# Designing a minibinder against a DUF520 family protein

The target is a DUF520 family protein from the Terrabacteria group, possibly a single domain of it.

Target sequence: MADSGFDVVSKINQTELDNAINQCSRELETRFDFKNTGINISKSEEKITITSETEERAKAVLEVFKEKLVRRSVSLKSIEVGKP

Its site combines an extended N-terminal strand, further exposed strand edges and a hydrophobic helix face. A 78-residue minibinder pairs its own strands with those edges.

Starting binder: GVVLELEFFPYYSADFGDVKELERLLKKVGKRHKEARELLEEIIKLVKSGEMSIEKVEELVEKFNASNEDFEFRIRNN

Predicted starting complex, target first:
Amino acid sequence: MADSGFDVVSKINQTELDNAINQCSRELETRFDFKNTGINISKSEEKITITSETEERAKAVLEVFKEKLVRRSVSLKSIEVGKP
Amino acid sequence: GVVLELEFFPYYSADFGDVKELERLLKKVGKRHKEARELLEEIIKLVKSGEMSIEKVEELVEKFNASNEDFEFRIRNN
């Protein structure tokens, strides 16, 4: 039997999060300054991973992603940005 | 290449019988949310003093959950 305790559960809308990632990914494929640059954004479990050749491009992708989250009313407070 | 990882607020779990788990959760969640820090500090105080009851914790958790829209605490019982 499990002991008594509690869980902390995110209220983030996973569907809207996934949509924001997809929208961001589509923009990365379309914009000339990102296209064919080895940039990727993906999600696995509770982590979202941005890969790129440079830190400057990774930060640019992060800004695009944040824009998509805001447009879909996903709180940026629910997202913690890790170190490169 | 460069890897930048983002974490959305994940699922956490802690048992009342394990004060170290509660204190680790306090550090993780309390850095991000002042109100959650205050809740966890009160729960830890009750556990350490031997005055914890599920009823008391339920009251505290319900008050927190009513005012927070980003995450919630859900009490686990067997």
């Amino acid at each position: 039997m499990a002991d008594s305790g509690f869980d902390v559960v995110s209220k983030i809308n996973q569907t809207e999060l996934d949509n924001a990632i997809n929208q961001c990914s589509r923009e990365l494929e379309t914009r000339f300054d990102f296209k064919n640059t080895g940039i990727n954004i993906s999600k696995s479990e509770e982590k979202i991973t941005i890969t790129s050749e440079t830190e400057e491009r990774a930060k640019a992708v992060l800004e695009v992603f944040k824009e998509k989250l805001v447009r879909r009313s996903v709180s940026l407070k629910s997202i913690e940005v890790g170190k490169p | 290449g460069v890897v930048l990882e983002l974490e959305f607020f994940p699922y956490y779990s802690a048992d009342f019988g394990d004060v170290k788990e509660l204190e680790r959760l306090l550090k993780k969640v309390g850095k991000r949310h002042k109100e959650a820090r205050e809740l966890l500090e009160e729960i830890i105080k009750l556990v350490k003093s031997g005055e914890m009851s599920i009823e008391k914790v339920e009251e505290l958790v319900e008050k927190f959950n009513a005012s927070n829209e980003d995450f919630e605490f859900r009490i686990r019982n067997n």

All structures here are predicted, and every effect on binding is computed from them rather than measured. Each step mutates the baseline, meaning the best binder so far.

## Along the target's N-terminal strand

Q: Following F71Y, how does the binder compare with the starting design?

A: It is predicted to bind better. On the binder's third strand, F71 rests against target V8. Tyrosine keeps that contact and also reaches target S10, plausibly because a hydroxyl-tipped ring suits a spot where nonpolar and polar surfaces meet. F71Y enters the baseline.

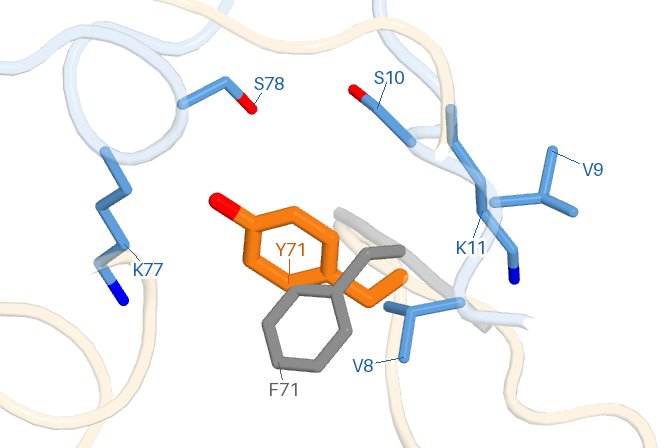
F71Y near target V8, S10 and S78, with the old side chain gray, the new one orange and target residues blue. The close-ups each come from a single predicted structure, whose polar contacts are dashed; a bond that most other predictions lack is treated as absent in the text.

Q: Is the effect of F8W/L25M/L40I on affinity positive, negative or null?

A: Positive, by prediction. In a binder loop, W8 keeps phenylalanine's contacts with target L17, K43, E46 and I48, adds I12 and Q14, and hydrogen-bonds to the E45 backbone. In the binder's helices, M25 adds target D7 to F6 and V8, while I40 only grazes target F6, which leucine pressed against. The larger indole and its NH donor may explain the gain, though no mutation is tested alone. All three are kept.

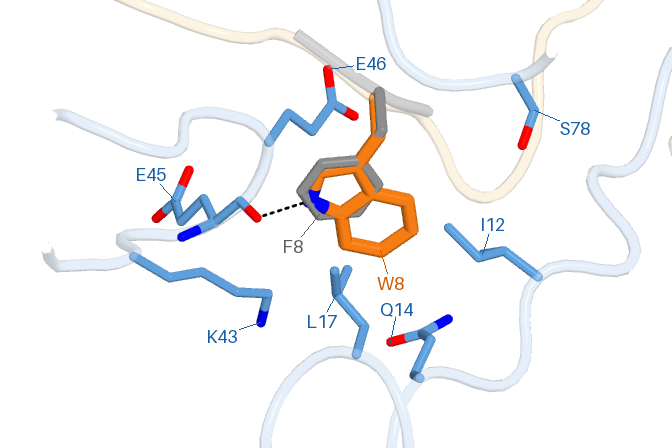
F8W among target I12, Q14, L17, K43, E45 and E46.

Q: What is your verdict on Y11N: a help, a hindrance or neither?

A: A large hindrance to predicted binding. Y11, on the binder's second strand, lies across target D7 and V9. Asparagine retains V9 and hydrogen-bonds to the target S10 backbone, but leaves D7. That bond apparently cannot replace a broad ring, and Y11 stays.

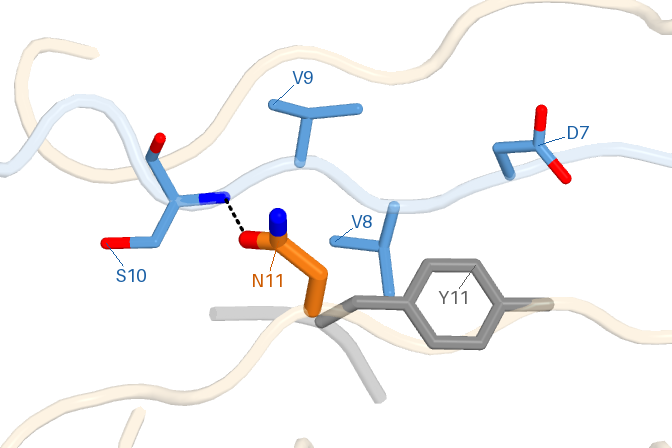
Y11N beside target D7, V9 and S10.

Q: Is the F73L variant a stronger binder?

A: No, it is predicted to be far weaker. From the binder's third strand, F73 spans target F6 and V8, whereas leucine reaches only V8. Hydrophobicity alone seems insufficient without the ring's reach, so the baseline stands.

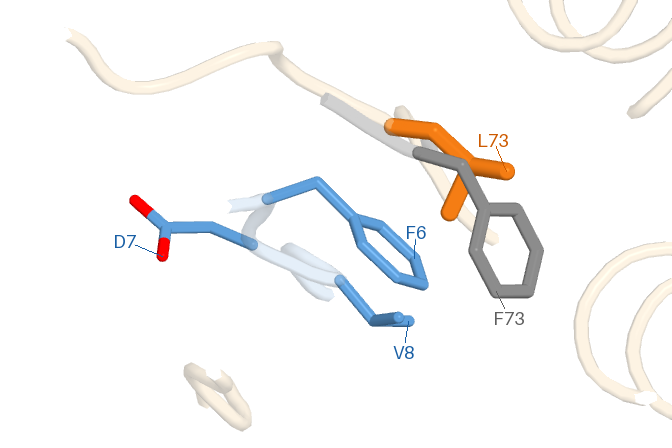
F73L beside target F6, D7 and V8.

Q: Would F9N/I54Y bind better or worse than the baseline?

A: Far worse, the prediction says. Binder loop residue F9 leans on target V8, while asparagine merely skims S10, E46 and S78. In the binder's third helix, I54 touches target M1, but tyrosine finds no steady partner. Either loss of nonpolar contact could matter, and both mutations are dropped.

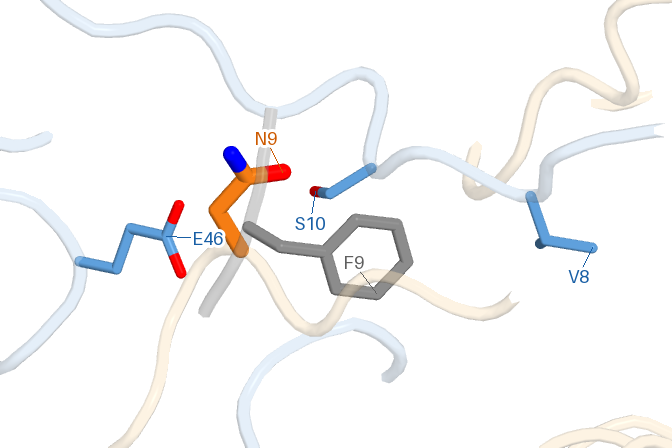
F9N near target V8, S10 and E46.

Q: After Y71F, how well does this binder bind?

A: Less well than before, as modelled. Binder Y71 now touches target V8, S10 and S78, and removing its hydroxyl leaves only V8. This reversal supports the idea that the polar tip is useful. Tyrosine remains.

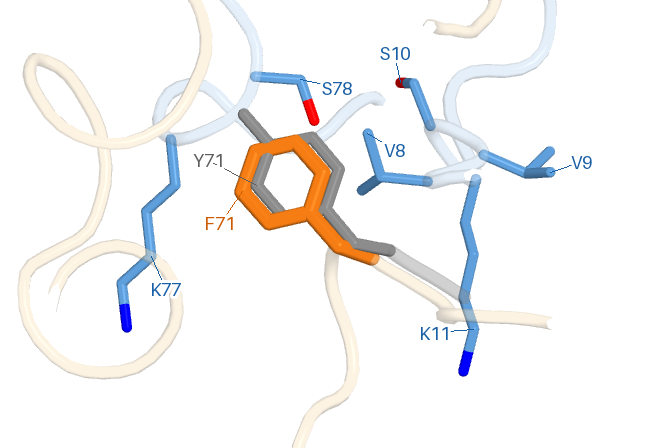
Y71F near target V8, S10 and S78.

## The hydrophobic surfaces around target F6 and L62

Q: With I43V, how does binding compare with the baseline?

A: It is predicted to be comparable. In the binder's second helix, either side chain touches target F6, and binder L39 now joins in. Losing a methyl group seems tolerable here, but the baseline keeps I43.

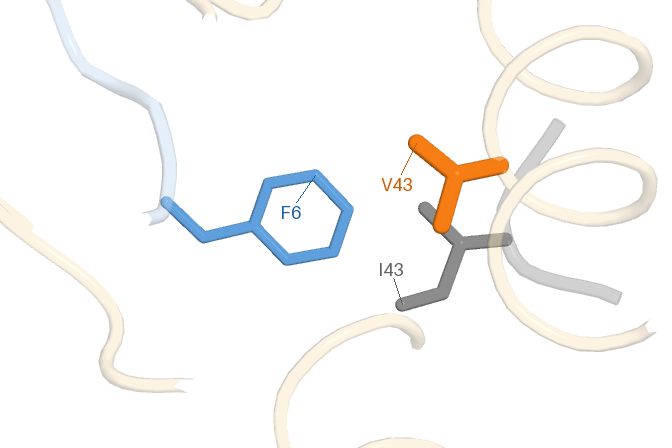
I43V next to target F6.

Q: Does L4Y/D15S/E69R have a positive, negative or null effect on affinity?

A: The computed effect is strongly negative. L4, on the binder's first strand, nestles among target I50, L62, G82, K83 and P84. Tyrosine preserves the backbone bond to I50, but its ring lies against A58, K59 and P84, perhaps too bulky for leucine's place. Binder positions 15 and 69 stay peripheral, making L4Y the likeliest, though unproven, cause. None is kept.

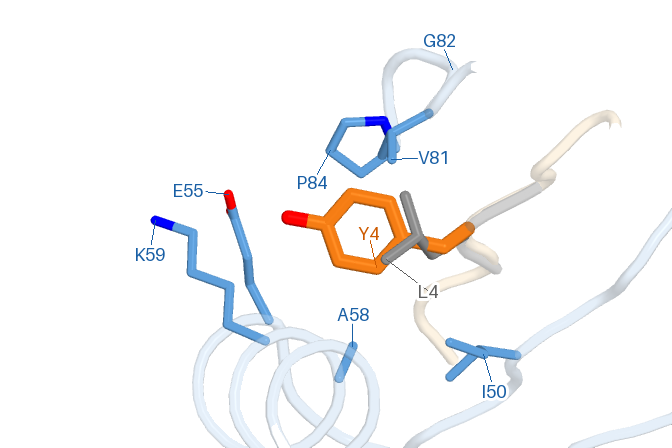
L4Y among target I50, A58, K59 and P84.

Q: Would you call L6F/S13Y a help, a hindrance or neither?

A: A severe hindrance, by prediction. On the binder's first strand, L6 fits among target I48, I50, L62, F65, I79 and V81; on its second, S13 hydrogen-bonds to target D7. The variant cannot be placed reliably on the target, so crowding by the larger rings is only a guess. The baseline is unchanged.

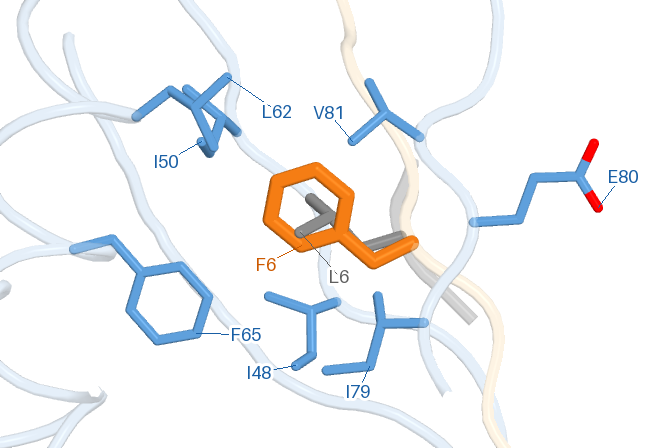
L6F with target I48, I50, L62, F65, I79 and V81.

Q: Does L4P/E69P make a stronger binder?

A: No, a much weaker one is predicted, with no trustworthy bound arrangement. Binder L4 pairs its backbone with target I50, while loop residue E69 only brushes target K11. Proline lacks a backbone NH and fits strands poorly, so disrupted pairing at position 4 is a reasonable suspicion. Both are discarded.

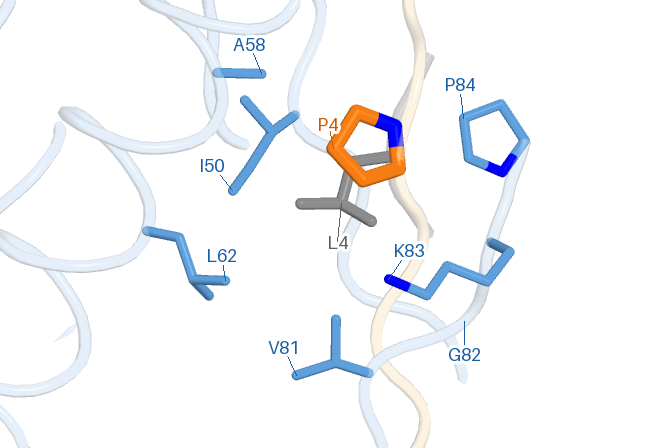
L4P with target I50, L62 and P84.

Q: Should we expect L6F/E7D/R32D to bind better or worse than the baseline?

A: Far worse, as computed, and again the bound geometry is uncertain. In the baseline, binder L6 fills its hydrophobic pocket, E7 pairs with the target E80 backbone, and loop residue R32 hydrogen-bonds to the backbones of target L76 and I79. L6F recurs in another large loss, which is suggestive, but aspartate's low strand preference or the charge reversal could also contribute. None carries forward.

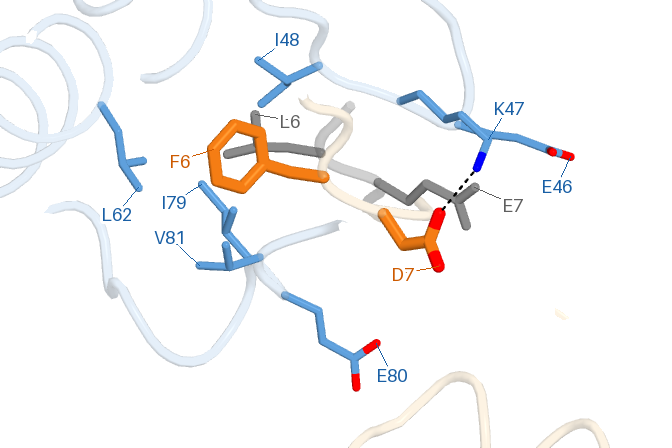
L6F/E7D with target I48, L62, I79 and E80.

Q: How well does the binder bind after D15Y/M25V/Y71M?

A: Much less well, the model suggests. Binder Y15 settles against target D3, which aspartate hardly reached. However, V25 keeps only target F6, losing D7 and V8, and M71 keeps only target V8, losing S10 and S78. Thinner coverage of the target strand probably outweighs the new contact, and the baseline holds.

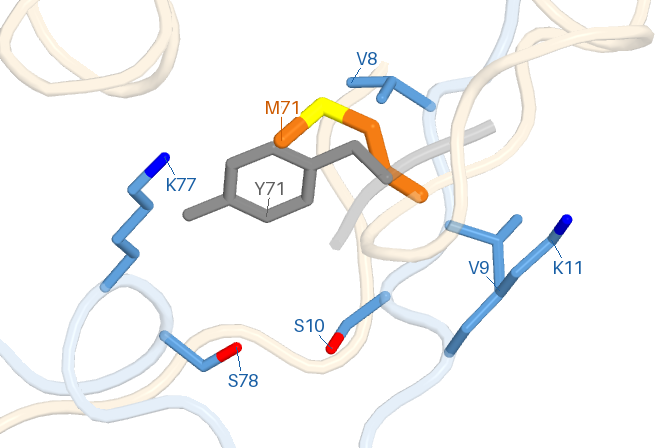
Y71M near target V8, S10 and S78.

## The binder's loops and the rim of the site

Q: Following G30S, how does the binder compare with the baseline?

A: Its predicted binding is comparable. Binder loop residue G30 scarcely meets target E80; serine hydrogen-bonds to the target K77 backbone and touches S78. Such polar contacts may only repay the cost of displacing water. G30 stays.

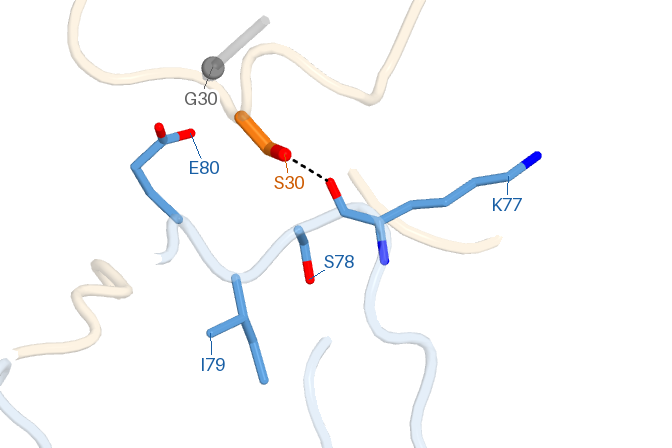
G30S near target K77, S78 and E80.

Q: Is the effect of E72D on affinity positive, negative or null?

A: Strongly negative, in the prediction. This third-strand binder position keeps its backbone pairing with target V9, and aspartate even adds contact with target K11. The contacts do not explain the loss, though aspartate's poorer fit to strands might. E72 is retained.

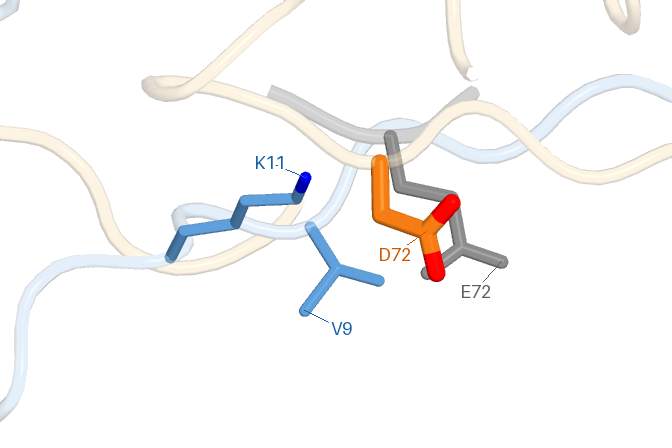
E72D beside target V9 and K11.

Q: And your verdict on P10R/E69K: help, hindrance or neither?

A: A help to predicted binding. Binder loop position 10 keeps its backbone pairing with target S10, and trades proline's packing against target E46 for a hydrogen bond from its own backbone. Binder F9 gains a backbone bond to target S10, while K69, like glutamate, hardly touches target K11. The freed backbone NH or added positive charge may help, but the mutations are not separated. Both join the baseline.

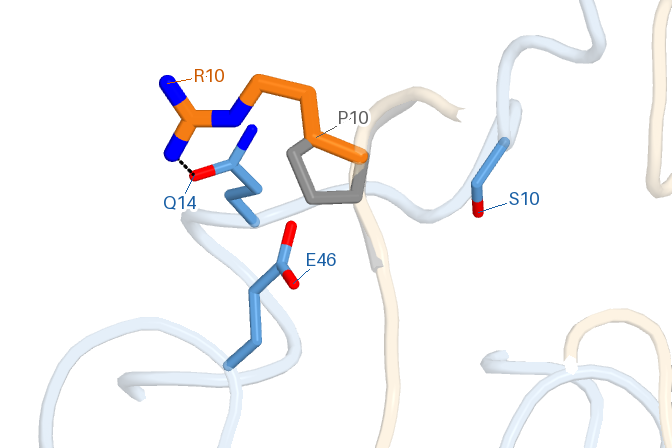
P10R near target S10, Q14 and E46.

Q: Is the I54E variant a stronger binder?

A: No, it is expected to bind about as well. In this baseline, binder I54 only grazes target S4, and glutamate makes no lasting contact. This helix position seems to contribute little, and I54 stays.

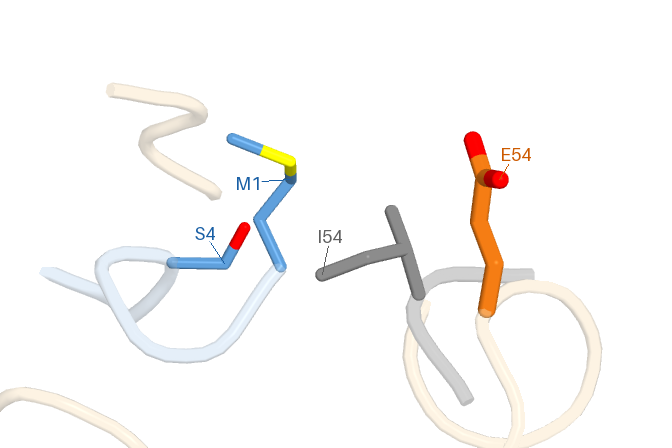
I54E near target M1 and S4.

## The paired strands and a supporting helix

Q: Would L4I/L6V/S13P bind better or worse than the baseline?

A: Far worse, by prediction. Binder positions 4 and 6 keep their backbone pairing, but both side chains lose target I50 and L62, and V6 retains only I79. Binder P13 gives up serine's hydrogen bond to target D7. An underfilled pocket and a proline within a strand may both cost binding, so all three are set aside.

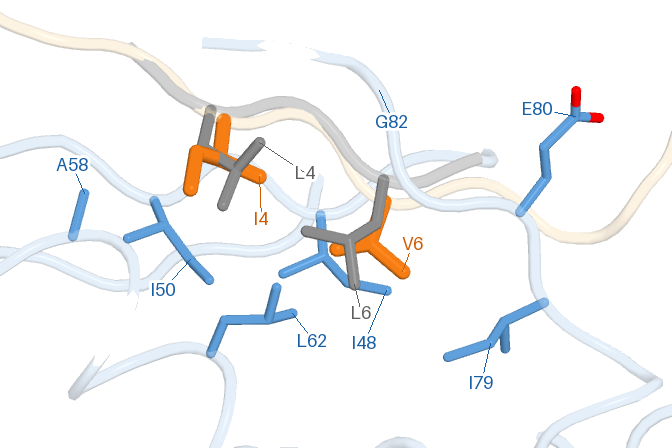
L4I/L6V among target I48, I50, A58, L62 and I79.

Q: After I40P, how well does this binder bind?

A: Far less well than before, as modelled. Binder I40 has only glancing contact with target F6, and proline has no steady contact at all. So small a loss hardly explains the result. More likely, proline distorts the second helix, consistent with changes elsewhere, such as binder M25 losing target D7. I40 remains.

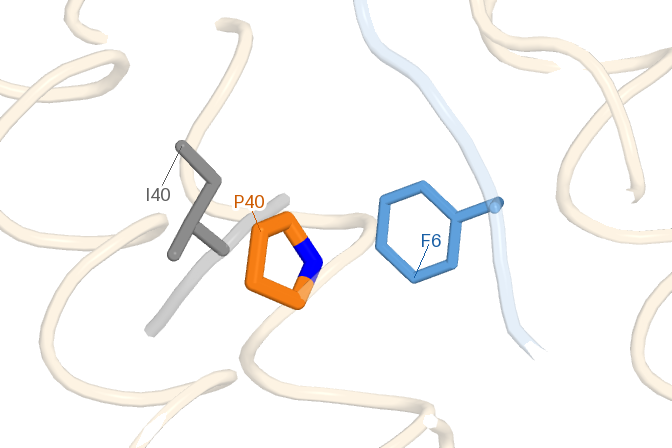
I40P near target F6.

## The whole interface

The best design carries F8W/P10R/L25M/L40I/E69K/F71Y. It is predicted to bind far better than the start, with a confidently modelled interface.

Final binder: GVVLELEWFRYYSADFGDVKELERMLKKVGKRHKEARELIEEIIKLVKSGEMSIEKVEELVEKFNASNKDYEFRIRNN

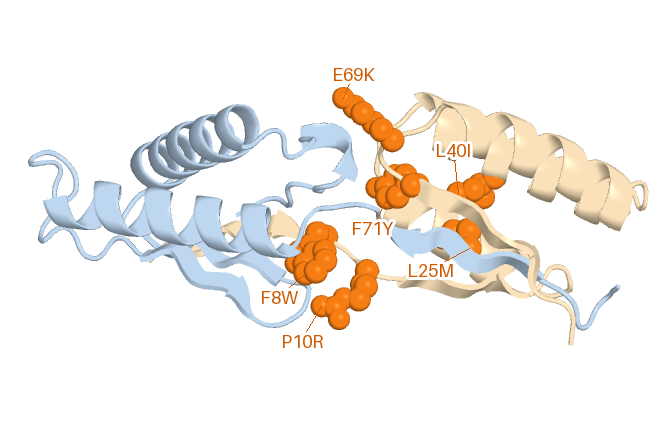
The final complex, with the target pale blue, the binder pale orange and side chains that differ from the start as orange spheres.

The predictions favor a binder built on strand pairing: its first strand bonds to target I48, I50, S52, E80 and G82, while its second and third flank the target's N-terminal strand. Leucines at binder positions 4 and 6 suit the hydrophobic surface around target L62. Every larger, smaller or branched alternative fares poorly, though always alongside other mutations.

Along the N-terminal strand, the clearest preferences are binder F73 against target F6 and V8, Y11 over target D7, Y71 with its hydroxyl, and glutamate over aspartate at binder position 72. Grouped mutations also support a large aromatic at binder position 8, phenylalanine at 9, arginine at 10 and methionine at 25. Binder positions 30, 43 and 54 tolerate serine, valine and glutamate respectively, without gain.

The predictions argue against proline within the binder's strands or helices, against shrinking its interface rings, and against assuming that an extra hydrogen bond will make up for lost packing.